The target is the lysozyme inhibitor LprI-like N-terminal domain-containing protein.

Target sequence: MKKIMILAVSLIVSISSFAGYKDDMMIRMEIKEKSVEKSFGGSNAEMKNAAAAIYEGWDEELNKVYKLLMAKLSKNEQLKLRDEERAWIKKRDKKAKAEANTFCDTVNGERLCGTGYGLAYTESLIATTKERAVELSKRYEKLK

Starting minibinder sequence: MSEEQKDKLETIELRYKRMAKFFENDLKQLESSDLTEEERKEILERRFERYVRMLAEEAEALL

Modelled complex:
């Protein structure tokens, strides 16, 4: 039984190595997203917790590939990537707010937001952070 | 139907449930508000449209 499990793990690792960094990241995140998918049919709190967990996973993946890139870049390239990432964060946050604000109305000078506001905000963060992690993963794959 | 198609369909079904819950909660929010009947109707229509768009965007991302 232990030998069969070791062979199965080795086979899985070999397949993942053949896929490249970006594809390995996508597989890791597919597993994470599936692990919380049922919570998206649950209460508002369950849905928000599931979205937060997915966001944390993509944020972790982005930070990981960012560090891998930094380790291979020259000092000037590192500064350039840092500045690029800081600008991207501002764009990400602005877009998330704009997307969430589409659930809000202004009536008689007062703002009223629907109960989907917070989830829309976090789902926008998920989409943009995933997109960025994919972009940096592709850059990392091209460094040779 | 393939296992991949079954997984996608299940995901879409969960997203429909989410949309219905948001809409139901917003109905309760508006019923407890001091807004006029016309104001509530206008908001409800805009929110319904937005939730449907959210579902469509999520379904598209799965393809």
């Amino acid at each position: 039984m232990k030998k069969i499990m070791i062979l199965a793990v080795s086979l899985i690792v070999s397949i993942s190595s053949f896929a490249g960094y970006k594809d390995d990241m996508m597989i890791r995140m597919e597993i994470k997203e599936k692990s919380v998918e049922k919570s998206f049919g649950g209460s508002n709190a369950e849905m928000k917790n599931a979205a937060a967990a997915i966001y944390e996973g993509w944020d972790e993946e982005l930070n990981k590939v960012y560090k891998l890139l930094m380790a291979k870049l020259s000092k000037n390239e590192q500064l350039k990537l840092r500045d690029e990432e800081r600008a991207w964060i501002k764009k990400r946050d602005k877009k998330a707010k704009a997307e969430a604000n589409t659930f809000c109305d202004t009536v008689n000078g007062e703002r009223l937001c629907g109960t989907g506001y917070g989830l829309a905000y976090t789902e926008s963060l998920i989409a943009t952070t995933k997109e960025r992690a994919v972009e940096l993963s592709k850059r990392y794959e091209k460094l040779k | 139907m393939s296992e991949e198609q079954k997984d996608k369909l299940e995901t879409i079904e969960l997203r429909y449930k989410r949309m219905a819950k948001f809409f139901e909660n917003d109905l309760k929010q508006l019923e407890s508000s001091d807004l006029t009947e016309e104001e509530r109707k206008e908001i409800l229509e805009r929110r319904f449209e937005r939730y449907v768009r959210m579902l469509a965007e999520e379904a598209e991302a799965l393809l």

All structures and outcomes here were computed, with each effect judged by how a predicted interface scored, and none was confirmed by experiment.

The first variant made the change R50I in the binder's second helix. R50 had formed a salt bridge with the target's E99, hydrogen-bonded to T102 and rested against T102 and F103. The result was a predicted loss, so the starting sequence remained the working design. The variant could not be placed on the target with confidence, probably because isoleucine offers neither a charge nor a hydrogen-bonding group.

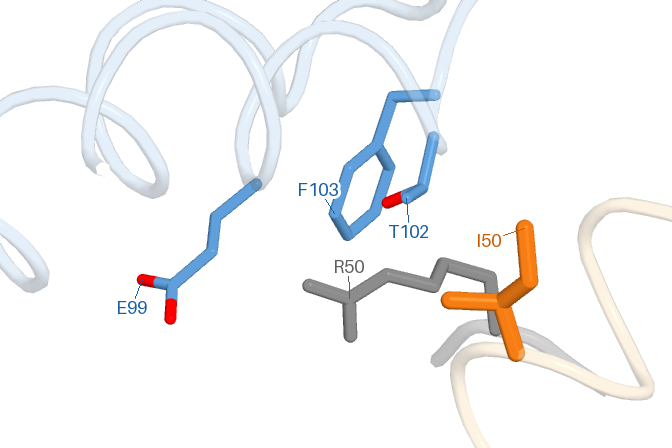
R50I is shown near E99, T102 and F103, with the old side chain in gray, the new one in orange and target residues in blue. In every panel, a dashed line is a polar contact in that particular model; only those that persist from model to model count as bonds in the text.

R47L altered the same helix one turn earlier, where the arginine donated hydrogen bonds to the target backbone at F103 and L112, paired with D105 and lay against G114. The change was predicted to impair binding and was dropped. No reliable pose emerged. Backbone carbonyls and an aspartate are best met by hydrogen-bond donors, which a leucine side chain lacks.

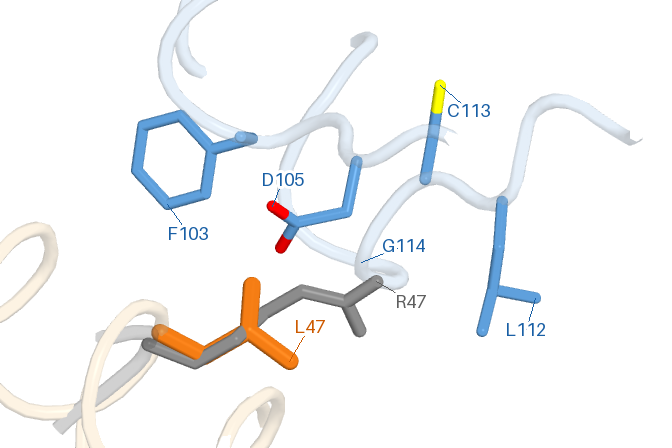
R47L is shown with target residues F103, D105, L112 and G114.

E39Y replaced a second-helix glutamate that only grazed the target's V107 and N108. The score was essentially unchanged, and the working design kept E39. The tyrosine hydrogen-bonded to the target backbone at T106, and a few contacts appeared elsewhere, but a new bond at this exposed edge may be worth little more than the bond to water it replaces.

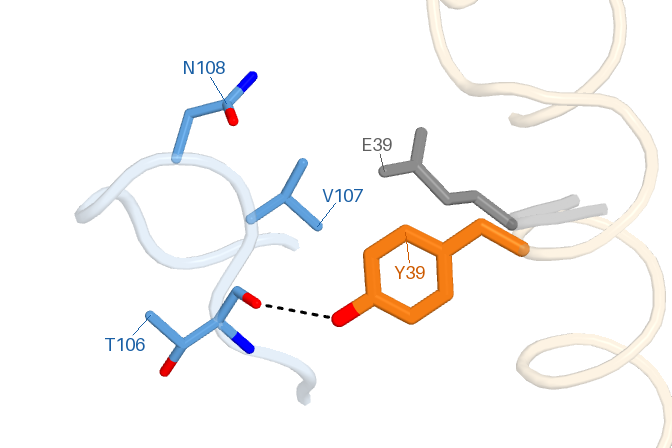
E39Y is shown beside the target's T106, V107 and N108.

In the first helix, F22S removed a ring that sat against the target's M47, T115, G116 and L119. Predicted binding stayed about level, and the change was not kept. Serine made only glancing contact, and the binder shifted: its R18 left M47 and L119, while its E4 and K8 formed salt bridges with the target's K138 and E131. Those pairs may have offset the lost packing.

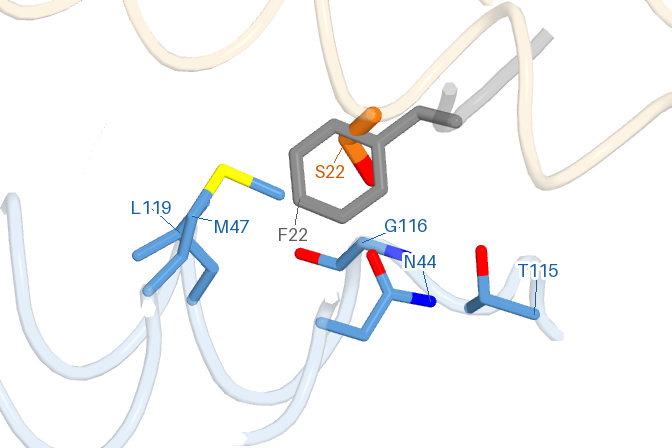
F22S is shown among target residues N44, M47, T115, G116 and L119.

R50V returned to the binder arginine that engaged the target's E99, T102 and F103. This variant was inferior by the score and was set aside. Its placement was uncertain. Valine is short and nonpolar, so it presumably could neither span the same distance nor supply the polar bonds.

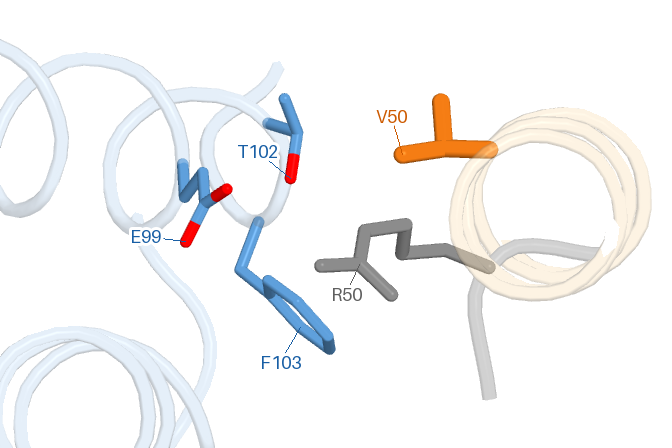
R50V is shown with the target's E99, T102 and F103.

Y51T exchanged a second-helix tyrosine that leaned on the target's F103. There was no appreciable predicted effect, and Y51 stayed. Threonine merely brushed T102, and the binder moved, gaining salt bridges from its K8 and R15 to the target's E131 and E99. As with F22S, repositioning may have compensated for a missing ring.

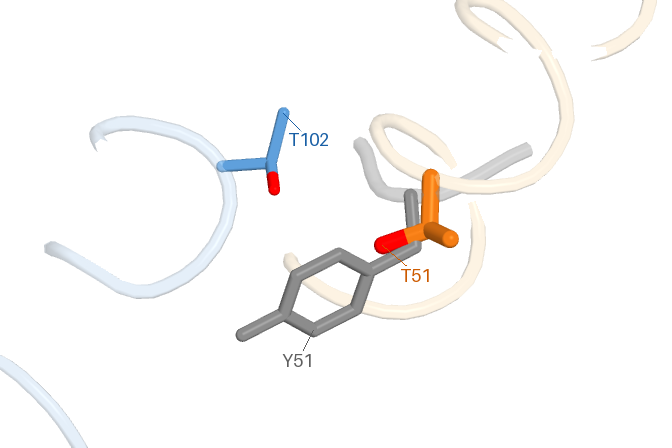
Y51T is shown near the target's T102, with the old binder overlaid on the variant's pose.

R50M put a long, flexible side chain in place of the arginine contacting the target's E99, T102 and F103. It was expected to reduce affinity and was not adopted. Again the modelled complex was unreliable. Methionine retains much of arginine's reach, so the results at this position together suggest that the polar, charged tip was what mattered.

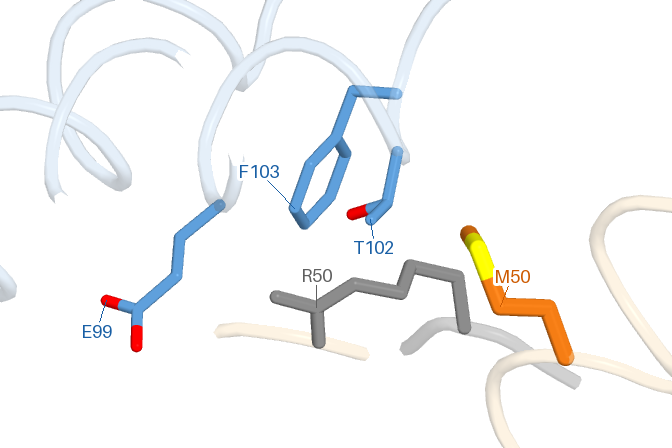
R50M is shown with E99, T102 and F103 of the target.

F22L changed the binder ring lying on the target's M47, T115, G116 and L119. It gave a predicted gain and became the working design. Leucine kept the packing with M47, G116 and L119, and its backbone hydrogen-bonded to T115, while the binder's R18 picked up the target's F40. A somewhat smaller side chain may have let the helix settle better without giving up the packing that serine lost.

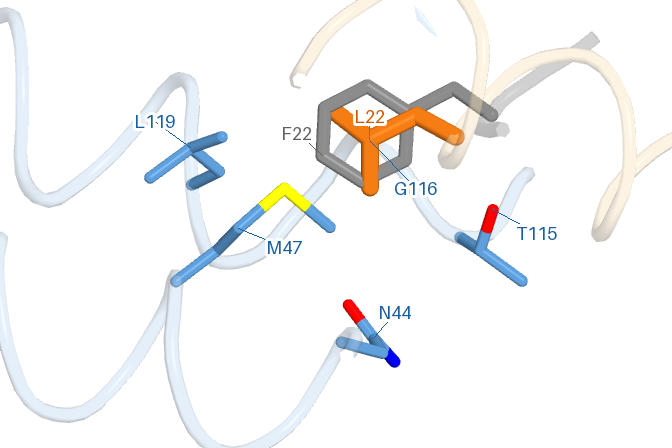
F22L is shown with the target's N44, M47, T115, G116 and L119.

L35A shortened a leucine in the binder's second helix that touched the target's V107. The variant was superior by the score, and the change was carried forward. Alanine still touched V107, while the binder's R47 lost contact with the target's G114. These contacts do not explain the gain.

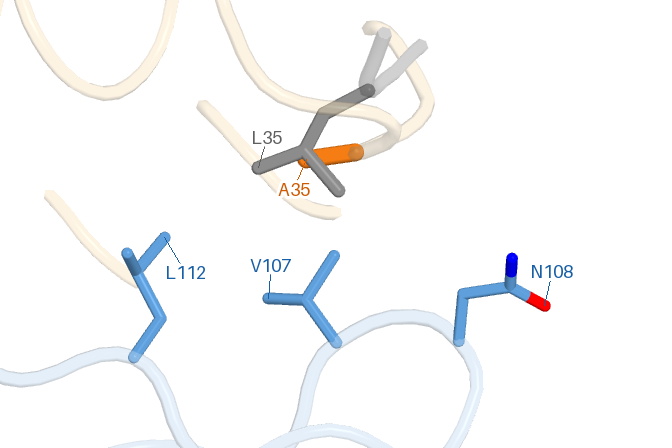
L35A is shown near target residues V107, N108 and L112.

Next came L22H. In the working design, the binder's L22 now lay against the target's T115 and hydrogen-bonded to it through its own backbone. The change was predicted to improve binding and joined L35A in the working design. Histidine hydrogen-bonded to both the side chain and backbone of T115 and packed against T115 and L119. The binder's N25 gained hydrogen bonds to the target's N44 and T115, although D26 lost its bonds to T115. A compact ring that can both pack and hydrogen-bond plausibly suits this partly polar patch.

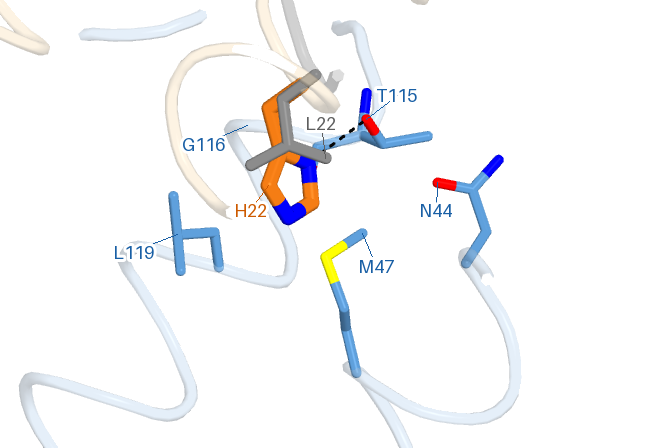
L22H is shown among N44, M47, T115, G116 and L119 of the target.

K8Q altered a first-helix lysine that had no consistent contact with the target. The prediction hardly moved, so K8 was retained. Glutamine found no lasting partner either, which fits a position facing mostly solvent in this pose.

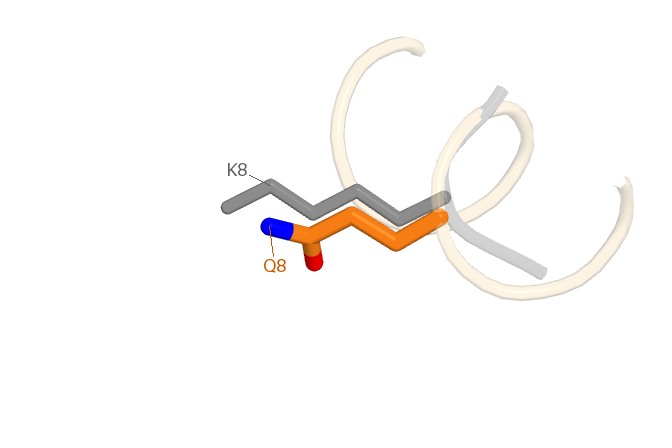
K8Q is shown with no target residue close enough to draw.

K21N replaced a first-helix lysine that rested on the target's M47. A large predicted loss followed, and the change was discarded. Asparagine hydrogen-bonded to N44 instead, while the binder's N25 lost its bond to T115 and its Y51 came away from L119. Lysine's long hydrocarbon stem probably covered the methionine in a way that a short amide could not.

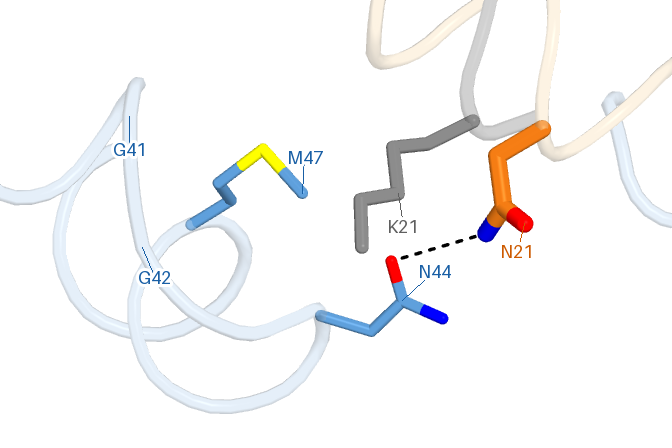
K21N is shown with the target's G41, G42, N44 and M47.

R47E reversed the charge of the binder residue that paired with the target's D105 and bonded to the backbone at F103 and L112. It was expected to reduce affinity sharply and was not kept. The binder adopted a different pose, with the glutamate only skimming G114 and T115. A carboxylate cannot donate hydrogen bonds to backbone carbonyls and would likely be repelled by D105.

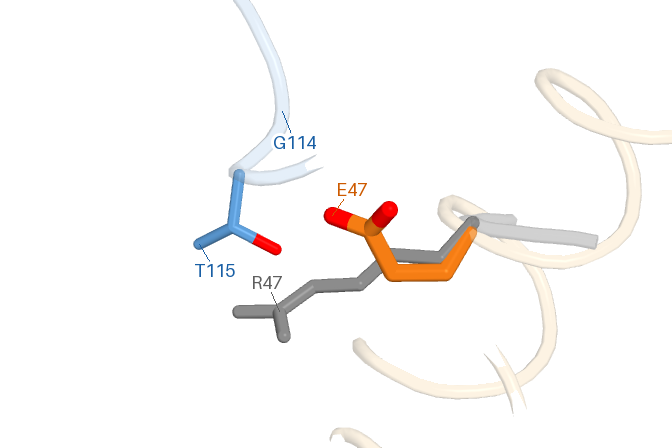
R47E is shown near the target's G114 and T115, with the old binder overlaid on the variant's pose.

R18A trimmed a first-helix arginine that lay across the target's F40, M47, L119 and E123 and formed a salt bridge with E123. The variant was inferior by the score, leaving the working design as it was. Alanine scarcely reached F40 and M47, and the binder's N25 lost its bonds to N44 and T115. Arginine had apparently served both as a nonpolar stem and as a charged partner.

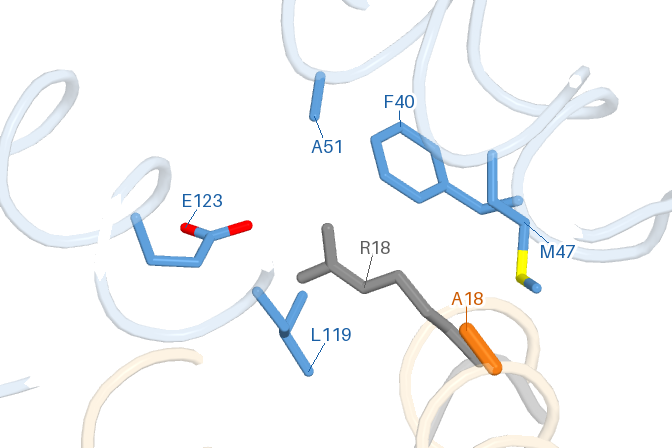
R18A is shown with target residues F40, M47, A51, L119 and E123.

R47Q placed a neutral amide where the binder's arginine bonded to the target's D105 and the backbone at F103 and L112. This was expected to enhance affinity, and it entered the working design alongside H22 and A35. Glutamine hydrogen-bonded to D105 and the F103 backbone and also packed against F103. The binder shifted, leaving the target's E37 and gaining salt bridges from its E4 and R15 to the target's K138 and E99. Taken with leucine and glutamate, this suggests that the site needed a hydrogen-bond donor but no positive charge, though the shift may have contributed to the gain.

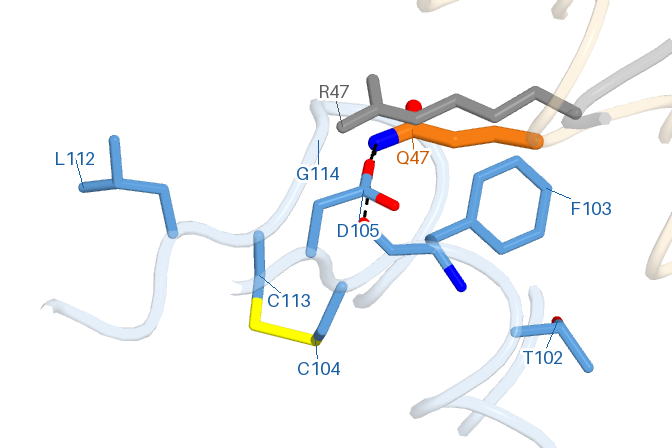
R47Q is shown with the target's T102, F103, C104, D105, L112 and G114.

R18W introduced a bulky ring at the binder arginine, which now touched the target's F40 and still paired with E123. The change was predicted to impair binding severely and was dropped. No dependable pose was found. Tryptophan cannot form the salt bridge, and its rigid ring may also have crowded the site.

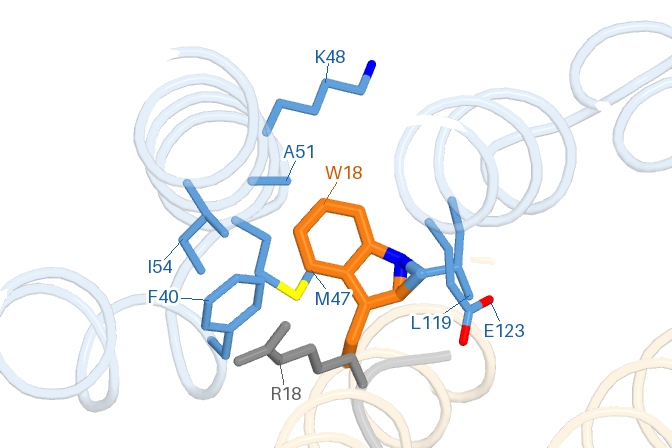
R18W is shown among target residues F40, M47, I54, L119 and E123.

N25Q lengthened a first-helix asparagine that hydrogen-bonded to the target's G42 backbone and to N44, against which it also packed. The variant was far inferior by the score, so N25 stayed. Glutamine lay on M47 without those bonds, and the binder's K21 lost contact with the target's G41. One extra methylene probably carried the amide past its partners.

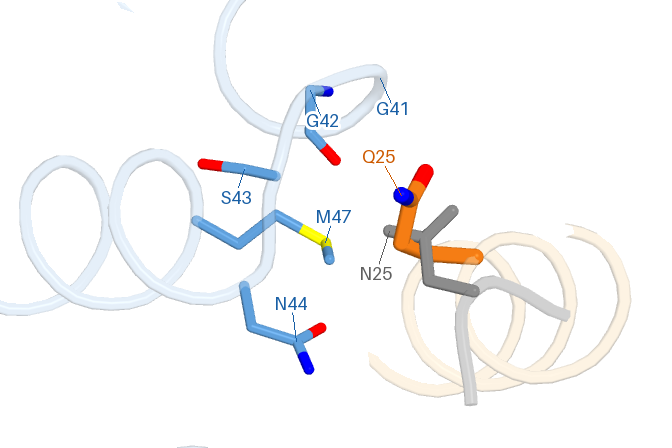
N25Q is shown with the target's G41, G42, S43, N44 and M47.

R18I substituted a branched hydrophobic residue for the binder arginine contacting the target's F40 and E123. The predicted loss was large, and the change was not adopted. The binder's position could not be established with confidence. Small, aromatic and branched replacements all removed the salt bridge, its loss being the likely common cause, and the bulkier ones may have fitted poorly as well.

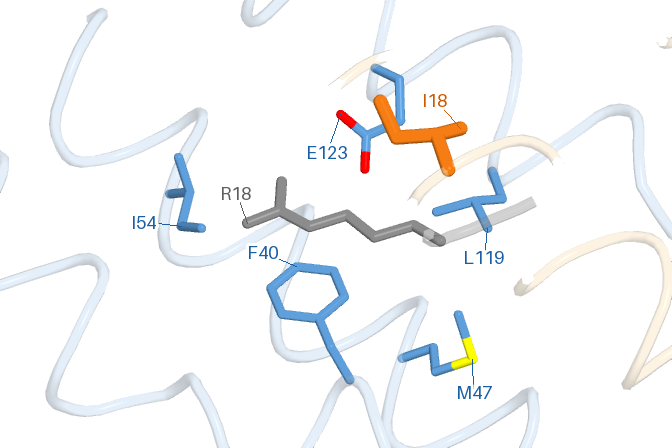
R18I is shown near the target's F40, M47, I54, L119 and E123, with the variant overlaid on the earlier design's pose.

The best design overall carried F22H (by way of leucine), L35A and R47Q. It was far superior to the start by the score, and its interface was predicted with confidence.

Final sequence: MSEEQKDKLETIELRYKRMAKHFENDLKQLESSDATEEERKEILERQFERYVRMLAEEAEALL

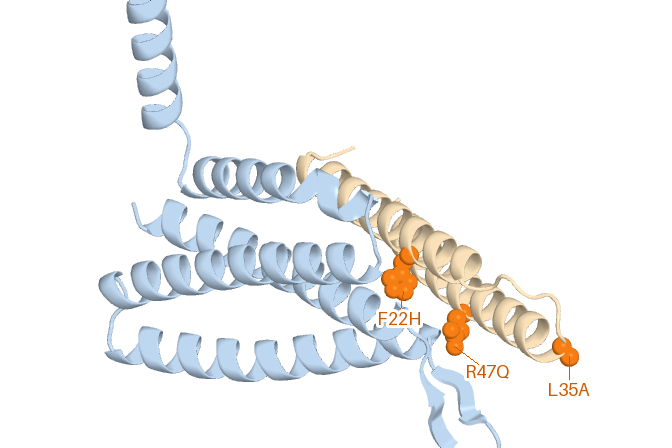
The final complex is shown with the target in pale blue, the binder in pale orange and side chains that differ from the start as orange spheres.

The predictions favor a binder that combines packing with well-placed polar groups. On the first helix, they favor arginine at 18 to reach the target's F40 and E123, a long stem such as lysine's at 21 to cover M47, histidine at 22 to engage T115, N44 and L119, and a short amide at 25 for G42 and N44. On the second helix, they favor hydrogen-bond donors facing the target's T102 to D105 stretch: glutamine at 47 and arginine at 50, which in the final pose paired with D105 and bonded to the backbone at T102 and C104. Alanine was preferred to leucine at 35 for unclear reasons, while binder positions 8, 39 and 51 tolerated the single changes tried. The predictions argue against hydrophobic replacements at 18, 47 and 50, a negative charge at 47, a short side chain at 21 and a longer one at 25.